# Mutations in a minibinder against an ArsR family regulator

The target was an ArsR family transcriptional regulator from Bacillota.

Target sequence: MEENFILEKKKFIENYNLARPIMTILGDEVRQEILLTLIETGGTGGIRVGEIQKRSHVSRSAVSHHLKILLNAGIINMRREGTKNYYYIDFDDSTVKPVILFWQQVEPMLKRCIKERESRG

Starting binder sequence: SEKERAYLRLYAKGKAAAARALQIEDDNEAFALVKRTLDEAVAEIEREGIFTPEEFKFVKAFSRSALLRFLVQLILRRRARERREGGEGQ

The two are predicted to dock like this:
């Protein structure tokens, strides 16, 4: 195996490992539905659990559980008005940047793998 | 190999679908377009019979990961829209 290809694979794996934690959090279908709901209601100052639950097929307690996961991951935030909690998308670019960078390398790596196999023949 | 080229086709179809979907204002409709395109591409690959059942699990995982990339694009789109609205609404 060529040294350049070994280095390319190592860099690809490093990028994957940087992206993996956030991809794991985003991989849950219920969390995806919640995020789509928050995306659609953007600019409204946030949305309450009950409204999120109405657009979901899971219980209120399950929605709350997933919101806590998204909060802890730094993908969403929460503000209070009295006893009401409003959830909204709020994150630093650094939170999602590893996913973007990983996916920029997928096509080049696939093409490189095909080229390496053909050159060995 | 034909397996690696199948992954490249799946990637390319997802990328093209994502580019088209970003022209759709409705985020649910945009997400559904990309998901449908990827699911159809995965089904086509399954019918080609290139992969064993165990290998095909990874094809499906790859497709799911491509969908996650598009979800990130939608999130960034919404944030950019809100930053413009917040900065220009003064």
């Amino acid at each position: 195996m060529e040294e350049n290809f070994i280095l390319e694979k190592k860099k690809f794996i490093e990028n994957y490992n940087l992206a993996r934690p956030i991809m794991t959090i985003l991989g849950d279908e219920v969390r995806q539905e919640i995020l789509l709901t928050l995306i659609e209601t953007g600019g409204t100052g946030g949305i309450r659990v009950g409204e999120i639950q109405k657009r979901s097929h899971v219980s209120r307690s399950a929605v709350s559980h997933h919101l806590k996961i998204l909060l802890n991951a730094g993908i969403i935030n929460m503000r209070r008005e009295g006893t009401k909690n409003y959830y909204y998308i709020d994150f630093d670019d650094s939170t999602v940047k590893p996913v973007i960078l990983f996916w920029q390398q997928v096509e080049p790596m696939l093409k490189r793998c095909i080229k390496e196999r053909e050159s060995r023949g | 190999s034909e397996k690696e080229r199948a992954y490249l086709r799946l990637y390319a179809k997802g990328k093209a679908a994502a580019a088209r979907a970003l022209q759709i204002e409705d985020d649910n409709e945009a997400f559904a377009l990309v998901k449908r395109t990827l699911d159809e591409a995965v089904a086509e690959i399954e019918r080609e019979g290139i992969f064993t059942p165990e290998e095909f699990k990874f094809v499906k995982a790859f497709s799911r990961s491509a969908l996650l990339r598009f979800l990130v694009q939608l999130i960034l789109r919404r944030r950019a829209r809100e930053r413009r609205e917040g900065g220009e609404g003064q």

All structures and binding effects described here came from computation, not from experiment.

## I75→K and L76→Y

With I75→K and L76→Y in binder helix 3, the mutant scored below the starting design, which remained the template. I75 had packed against target I39, I89 and F91, whereas K75 kept only F91 and hydrogen-bonded to its backbone. Y76 traded the leucine's contact with F91 for a hydrogen bond to target D93. The binder also shifted, loosening helix 1 from target E107, C113 and R117. Polar bonds may have been a poor substitute for hydrophobic packing here, although neither mutation was tested alone.

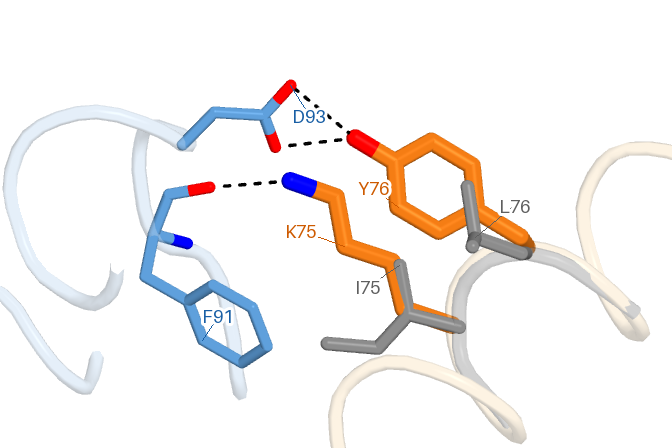
I75→K and L76→Y near target F91 and D93, with the old binder laid onto the new pose, old side chains in gray, new ones in orange and target residues in blue. In every panel, a dashed line is a polar contact in that particular model; the description keeps to bonds found in a majority of the models.

## N28→R

N28→R, in binder helix 2, raised the predicted affinity. The asparagine had offered a hydrogen bond to target E40. The arginine formed salt bridges with target E33 and E40, packed against E40 and hydrogen-bonded to T37. A long, positively charged side chain appeared well matched to this acidic face of a target helix. The mutant became the template.

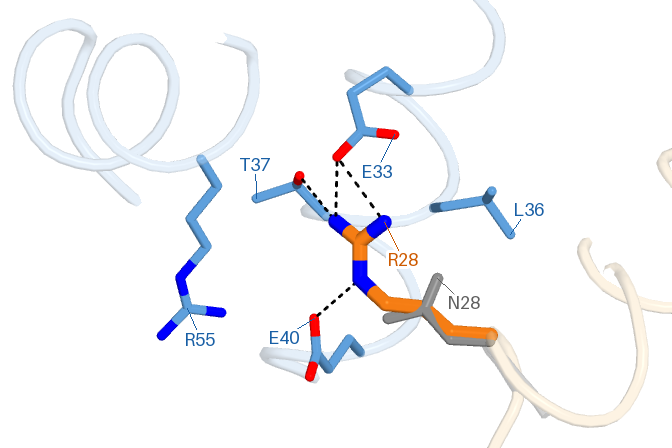
N28→R with target E33, L36, T37, E40 and R55.

## A66→N

A66→N, in helix 3, was predicted to be harmless but brought no gain. Both side chains packed against target W103. Binder S65 gained a backbone hydrogen bond with W103, while binder R78 lost contact with target G42. The site seemed to tolerate a somewhat larger, polar residue, and the template kept A66.

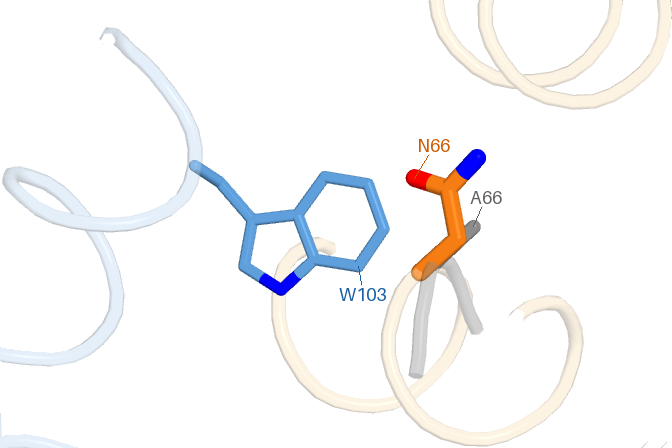
A66→N beside target W103.

## R28→A and R69→F

Combining R28→A in helix 2 with R69→F in helix 3 caused a large predicted loss. Alanine only grazed target L36 and E40, giving up the arginine's bonds to E33, T37 and E40. F69 retained packing on target W103 and added I100, but binder R79 lost its hydrogen bond to the backbone of target F91. The missing charge at position 28 was a plausible cause, though F69 may have contributed. Both mutations were dropped.

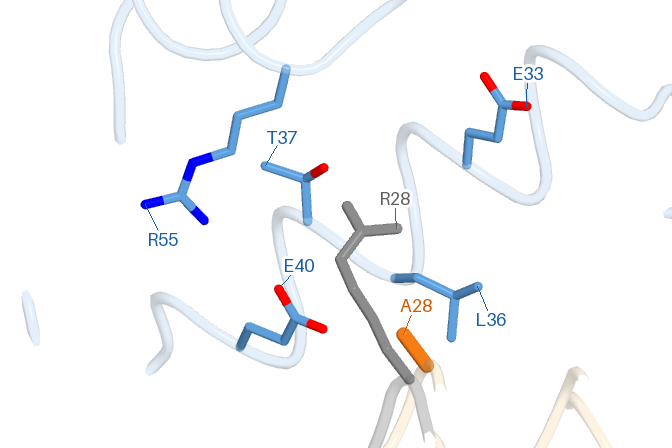
R28→A with target E33, L36, T37, E40 and R55.

## R28→E and F56→L

The mutant carrying R28→E and F56→L scored far below the template and was discarded. E28 still packed against target E40, but it placed a negative charge beside that glutamate where the salt bridges had been. Position 56, in helix 3, had no lasting target contact with either side chain. Charge repulsion was the more obvious explanation, although an effect of L56 on the binder's own fold could not be excluded.

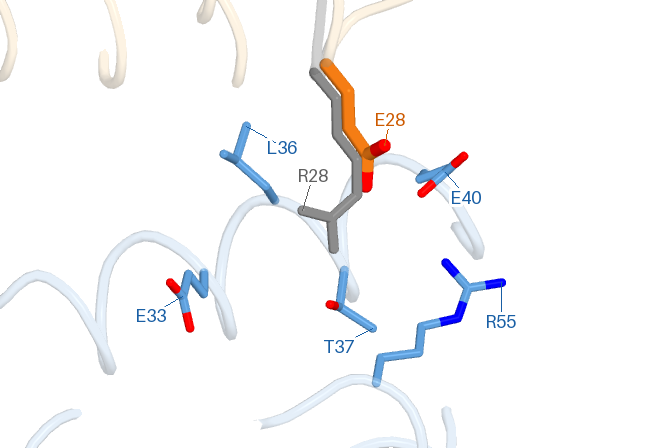
R28→E with target E33, L36, T37, E40 and R55.

## L68→F

Predicted affinity was lower with L68→F in helix 3. Leucine had packed against target M23, L26 and G27. Phenylalanine kept M23 and L26 and reached V99, but left G27. Glycine exposes the helix backbone to close packing, and a rigid ring may have fitted that surface less well than an aliphatic chain. The template retained L68.

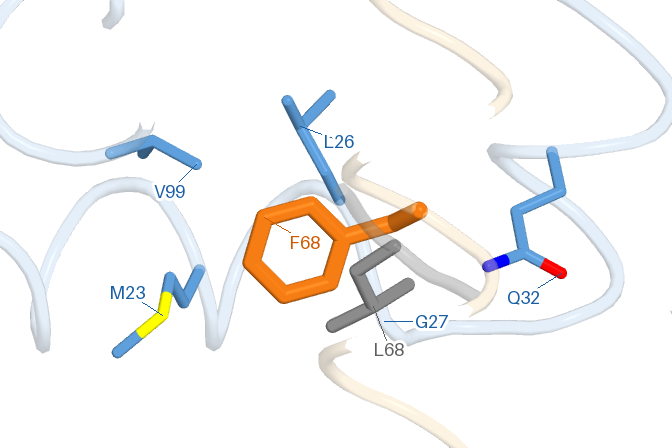
L68→F among target M23, L26, G27, Q32 and V99.

## E55→A

E55→A, in helix 3, left the predicted affinity essentially unchanged. Neither side chain made sustained contact with the target, consistent with a position outside the interface. The mutation was not carried forward.

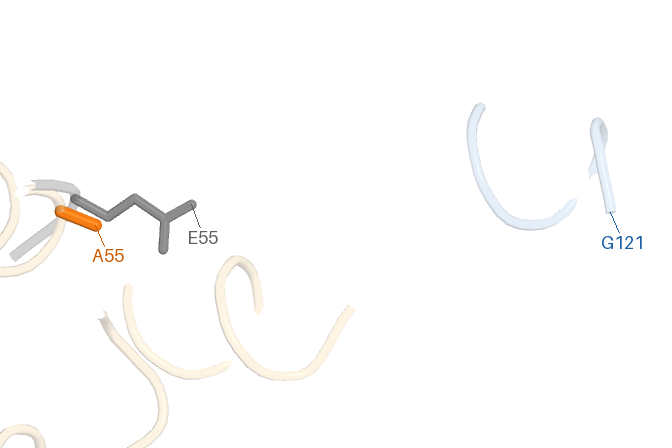
E55→A, shown with target G121.

## R28→W

By the model, the R28→W mutant was less likely to bind than the template. Tryptophan packed against target E33 and L36 and hydrogen-bonded to E40, but the salt bridges and the bond to T37 were gone. Bulk and a neutral hydrogen bond donor apparently could not replace the positive charge, so R28 stayed.

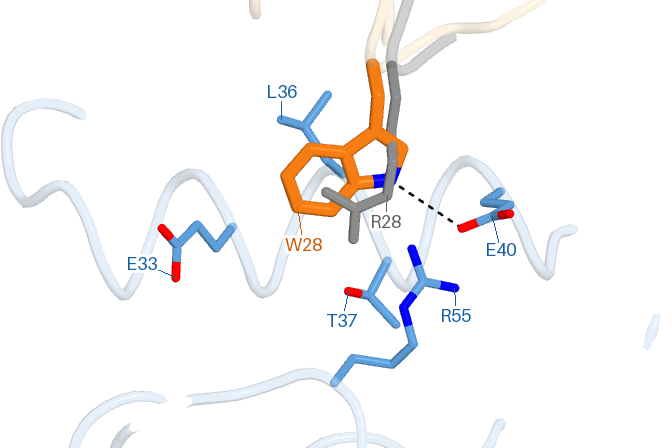
R28→W with target E33, L36, T37, E40 and R55.

## R28→M

R28→M was predicted to be harmful. Methionine packed against target L36 and made none of the arginine's polar contacts. Because it is also long and flexible, the result suggested that arginine's advantage came from its charged tip more than from its reach. The template was unchanged.

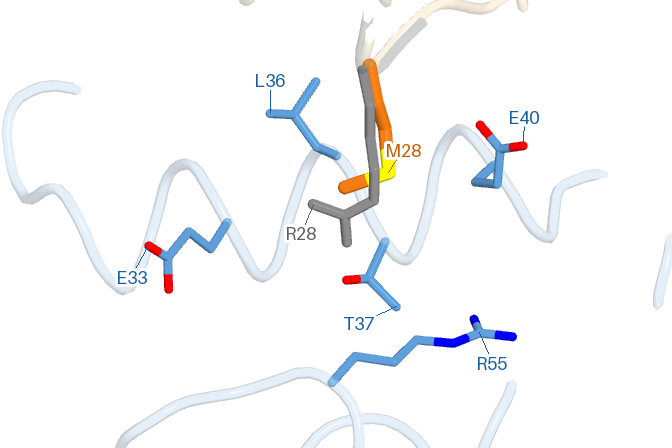
R28→M with target E33, L36, T37, E40 and R55.

## K3→E and F31→Y

Together, K3→E in helix 1 and F31→Y in helix 2 lowered the predicted affinity and were not kept. Position 3 stayed clear of the target. Y31 preserved the phenylalanine's packing on target L36 and added a hydrogen bond to Q32. Elsewhere, binder Y11, R28 and L71 gained contacts, while L68 lost target G27 and R78 lost G42. These mixed changes did not clearly explain the loss or assign it to either mutation.

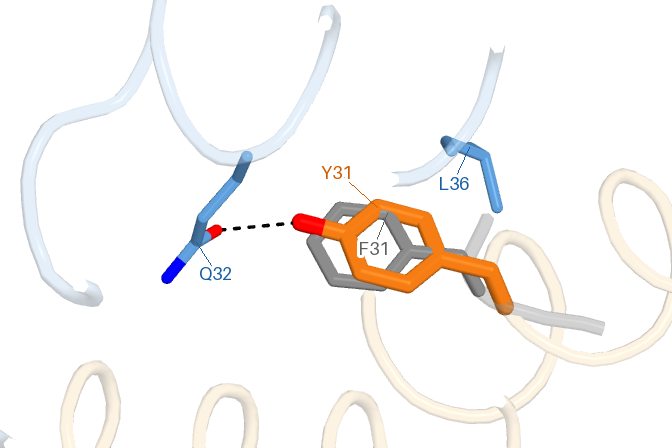
F31→Y beside target Q32 and L36.

## L71→M and L74→A

Predicted affinity was much lower with L71→M and L74→A, both in helix 3. L71 had packed against target Q32, whereas M71 packed against L35. L74 had lightly touched target L36 and I39, and alanine brushed only I39. The binder moved on the target, separating binder E4 from target C113 and I114, and binder Y7 from target L110. The two leucines may have helped seat the binder despite their modest direct contacts, and the template kept both.

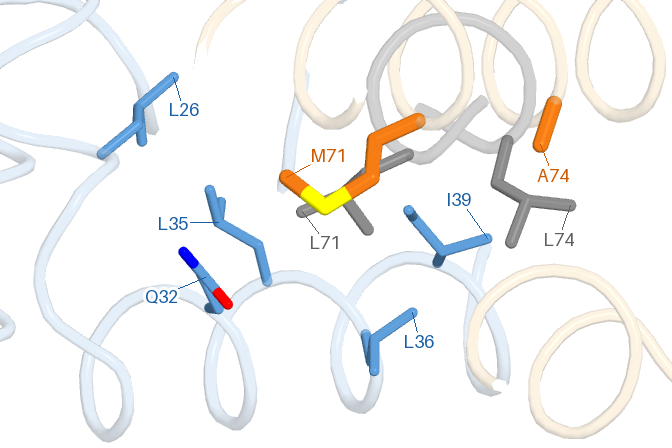
L71→M and L74→A with target L26, Q32, L35, L36 and I39.

## R64→N

R64→N, in helix 3, scored about level with the template. The arginine had only skimmed target G27, and asparagine made no persistent contact. Neighboring binder S65 gained a backbone hydrogen bond with target W103, again without evident benefit. Position 64 appeared peripheral, and the mutation was not adopted.

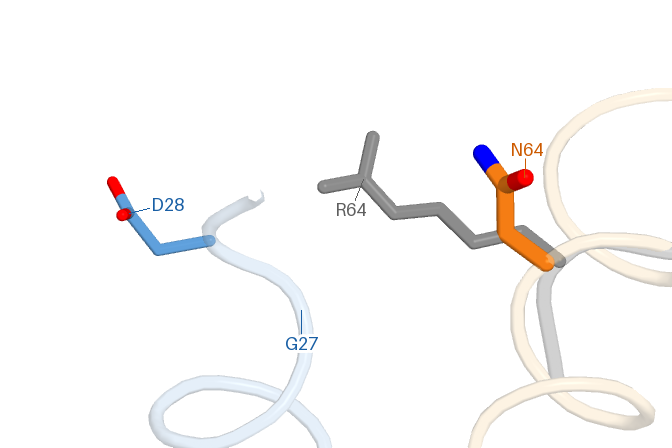
R64→N near target G27 and D28.

## L68→M and R78→M

The pair L68→M and R78→M, both in helix 3, produced a predicted gain and became the new template. M68 kept target L26 and G27 and exchanged M23 for Q32. M78 kept the arginine's packing on target I39 and G42 and added I89. Binder R28, F31 and E82 also gained packing on target L36, Q32 and G42, respectively.

Flexible methionine may have followed the surface around G27 better than phenylalanine had, and an uncharged chain at position 78 plausibly suited the two target isoleucines. Neither methionine was tested alone, so the gain belonged to the pair.

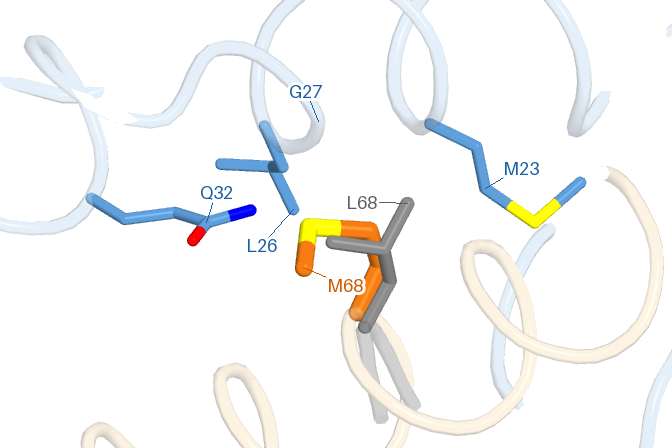
L68→M among target M23, L26, G27 and Q32.

## R5→Q

R5→Q, in helix 1, made no appreciable difference to predicted affinity. Arginine had packed against target I114 and formed a salt bridge with E118, while glutamine made only glancing contact with I114. Unlike those at position 28, this salt bridge seemed dispensable, perhaps because it lay at the edge of the interface. R5 remained in the template.

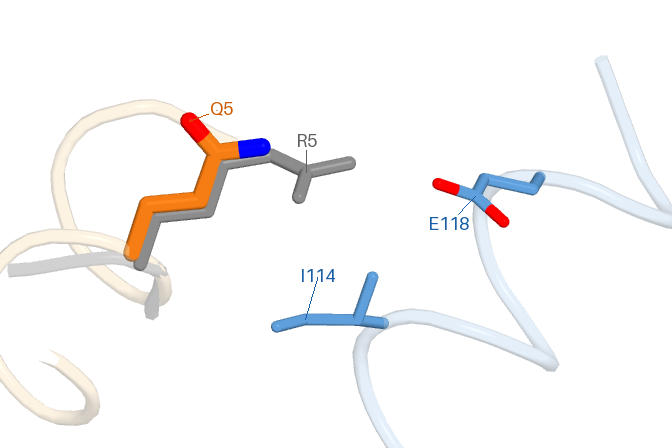
R5→Q beside target I114 and E118.

## L8→Q and F31→L

L8→Q in helix 1 with F31→L in helix 2 made the binder far less likely to bind, by the model. L8 had packed against target L110, K111 and I114, but glutamine merely brushed E107 and L110. L31 kept target L36 and lost Q32. Binder R5 and R69 also parted from target I114 and V99, respectively. A polar residue facing a hydrophobic helix surface was a likely cause, though the smaller side chain at position 31 may have shared the cost. Neither mutation was retained.

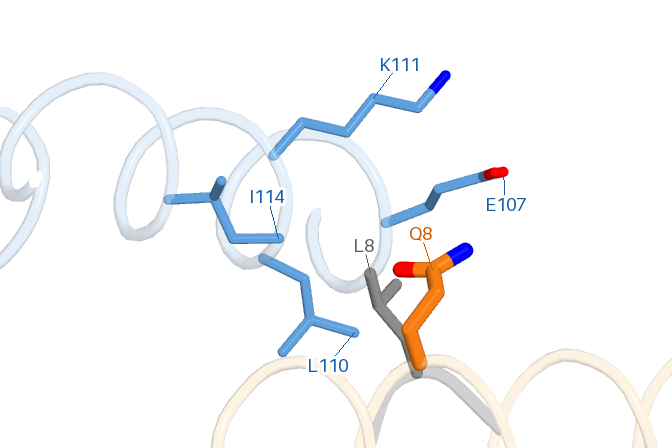
L8→Q with target E107, L110, K111 and I114.

## S1→Y

S1→Y, at the binder's N-terminus, was predicted to be neutral. Serine had made only faint contact with target R117. Tyrosine packed against R117 and E118, while binder E4 lost target C113. Added packing at a probably mobile chain end seemed to count for little, and the template kept S1.

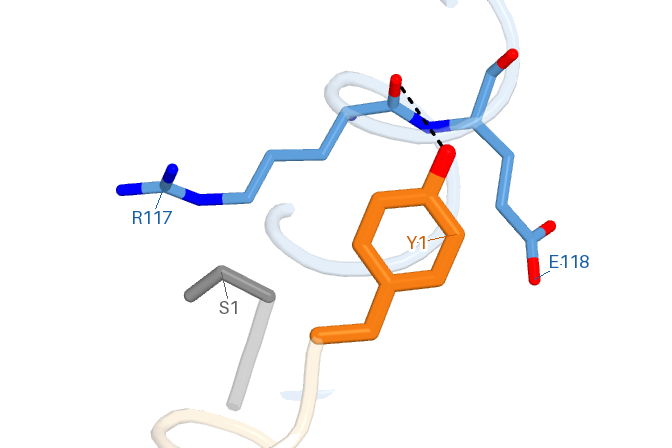
S1→Y beside target R117 and E118.

## The final design and what the predictions favored

The best design carried N28→R, L68→M and R78→M. It scored far above the starting design, and its interface was predicted with confidence.

Final binder sequence: SEKERAYLRLYAKGKAAAARALQIEDDREAFALVKRTLDEAVAEIEREGIFTPEEFKFVKAFSRSALMRFLVQLILRMRARERREGGEGQ

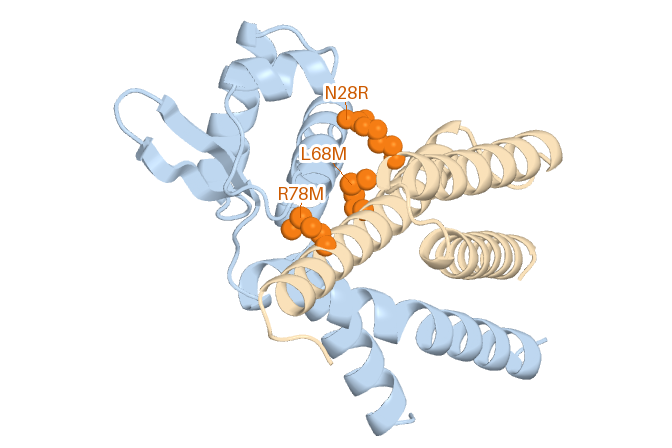
The final complex, with the target in pale blue, the binder in pale orange and the side chains that differ from the start as orange spheres.

The predictions favored a long, positively charged side chain at binder position 28, facing target E33, T37 and E40. Arginine outscored asparagine, tryptophan and methionine in single mutants, and the double mutants containing alanine or glutamate scored far lower.

Elsewhere, the favored interface was largely hydrophobic. In binder helix 1, L8 lay against target L110 and I114, while in helix 2, F31 covered target Q32 and L36. Helix 3 placed M68 against target L26 and G27, I75 against I39, I89 and F91, and M78 against I39 and I89, with leucines retained at positions 71, 74 and 76. Most of this evidence came from paired mutations. Binder Y11 and F62 packed against target W103 and V106 but were never varied. Positions 1, 5, 55, 64 and 66 each tolerated the mutation tried, without predicted benefit.

The predictions argued against removing or reversing the charge at position 28 and against phenylalanine at 68. Less directly, they disfavored polar residues at 8 and 75, replacing F31 or L76, and changing L71 and L74 together. New hydrogen bonds did not by themselves signal higher predicted affinity, so the favored pattern was close nonpolar packing, with positive charge directed at target E33 and E40.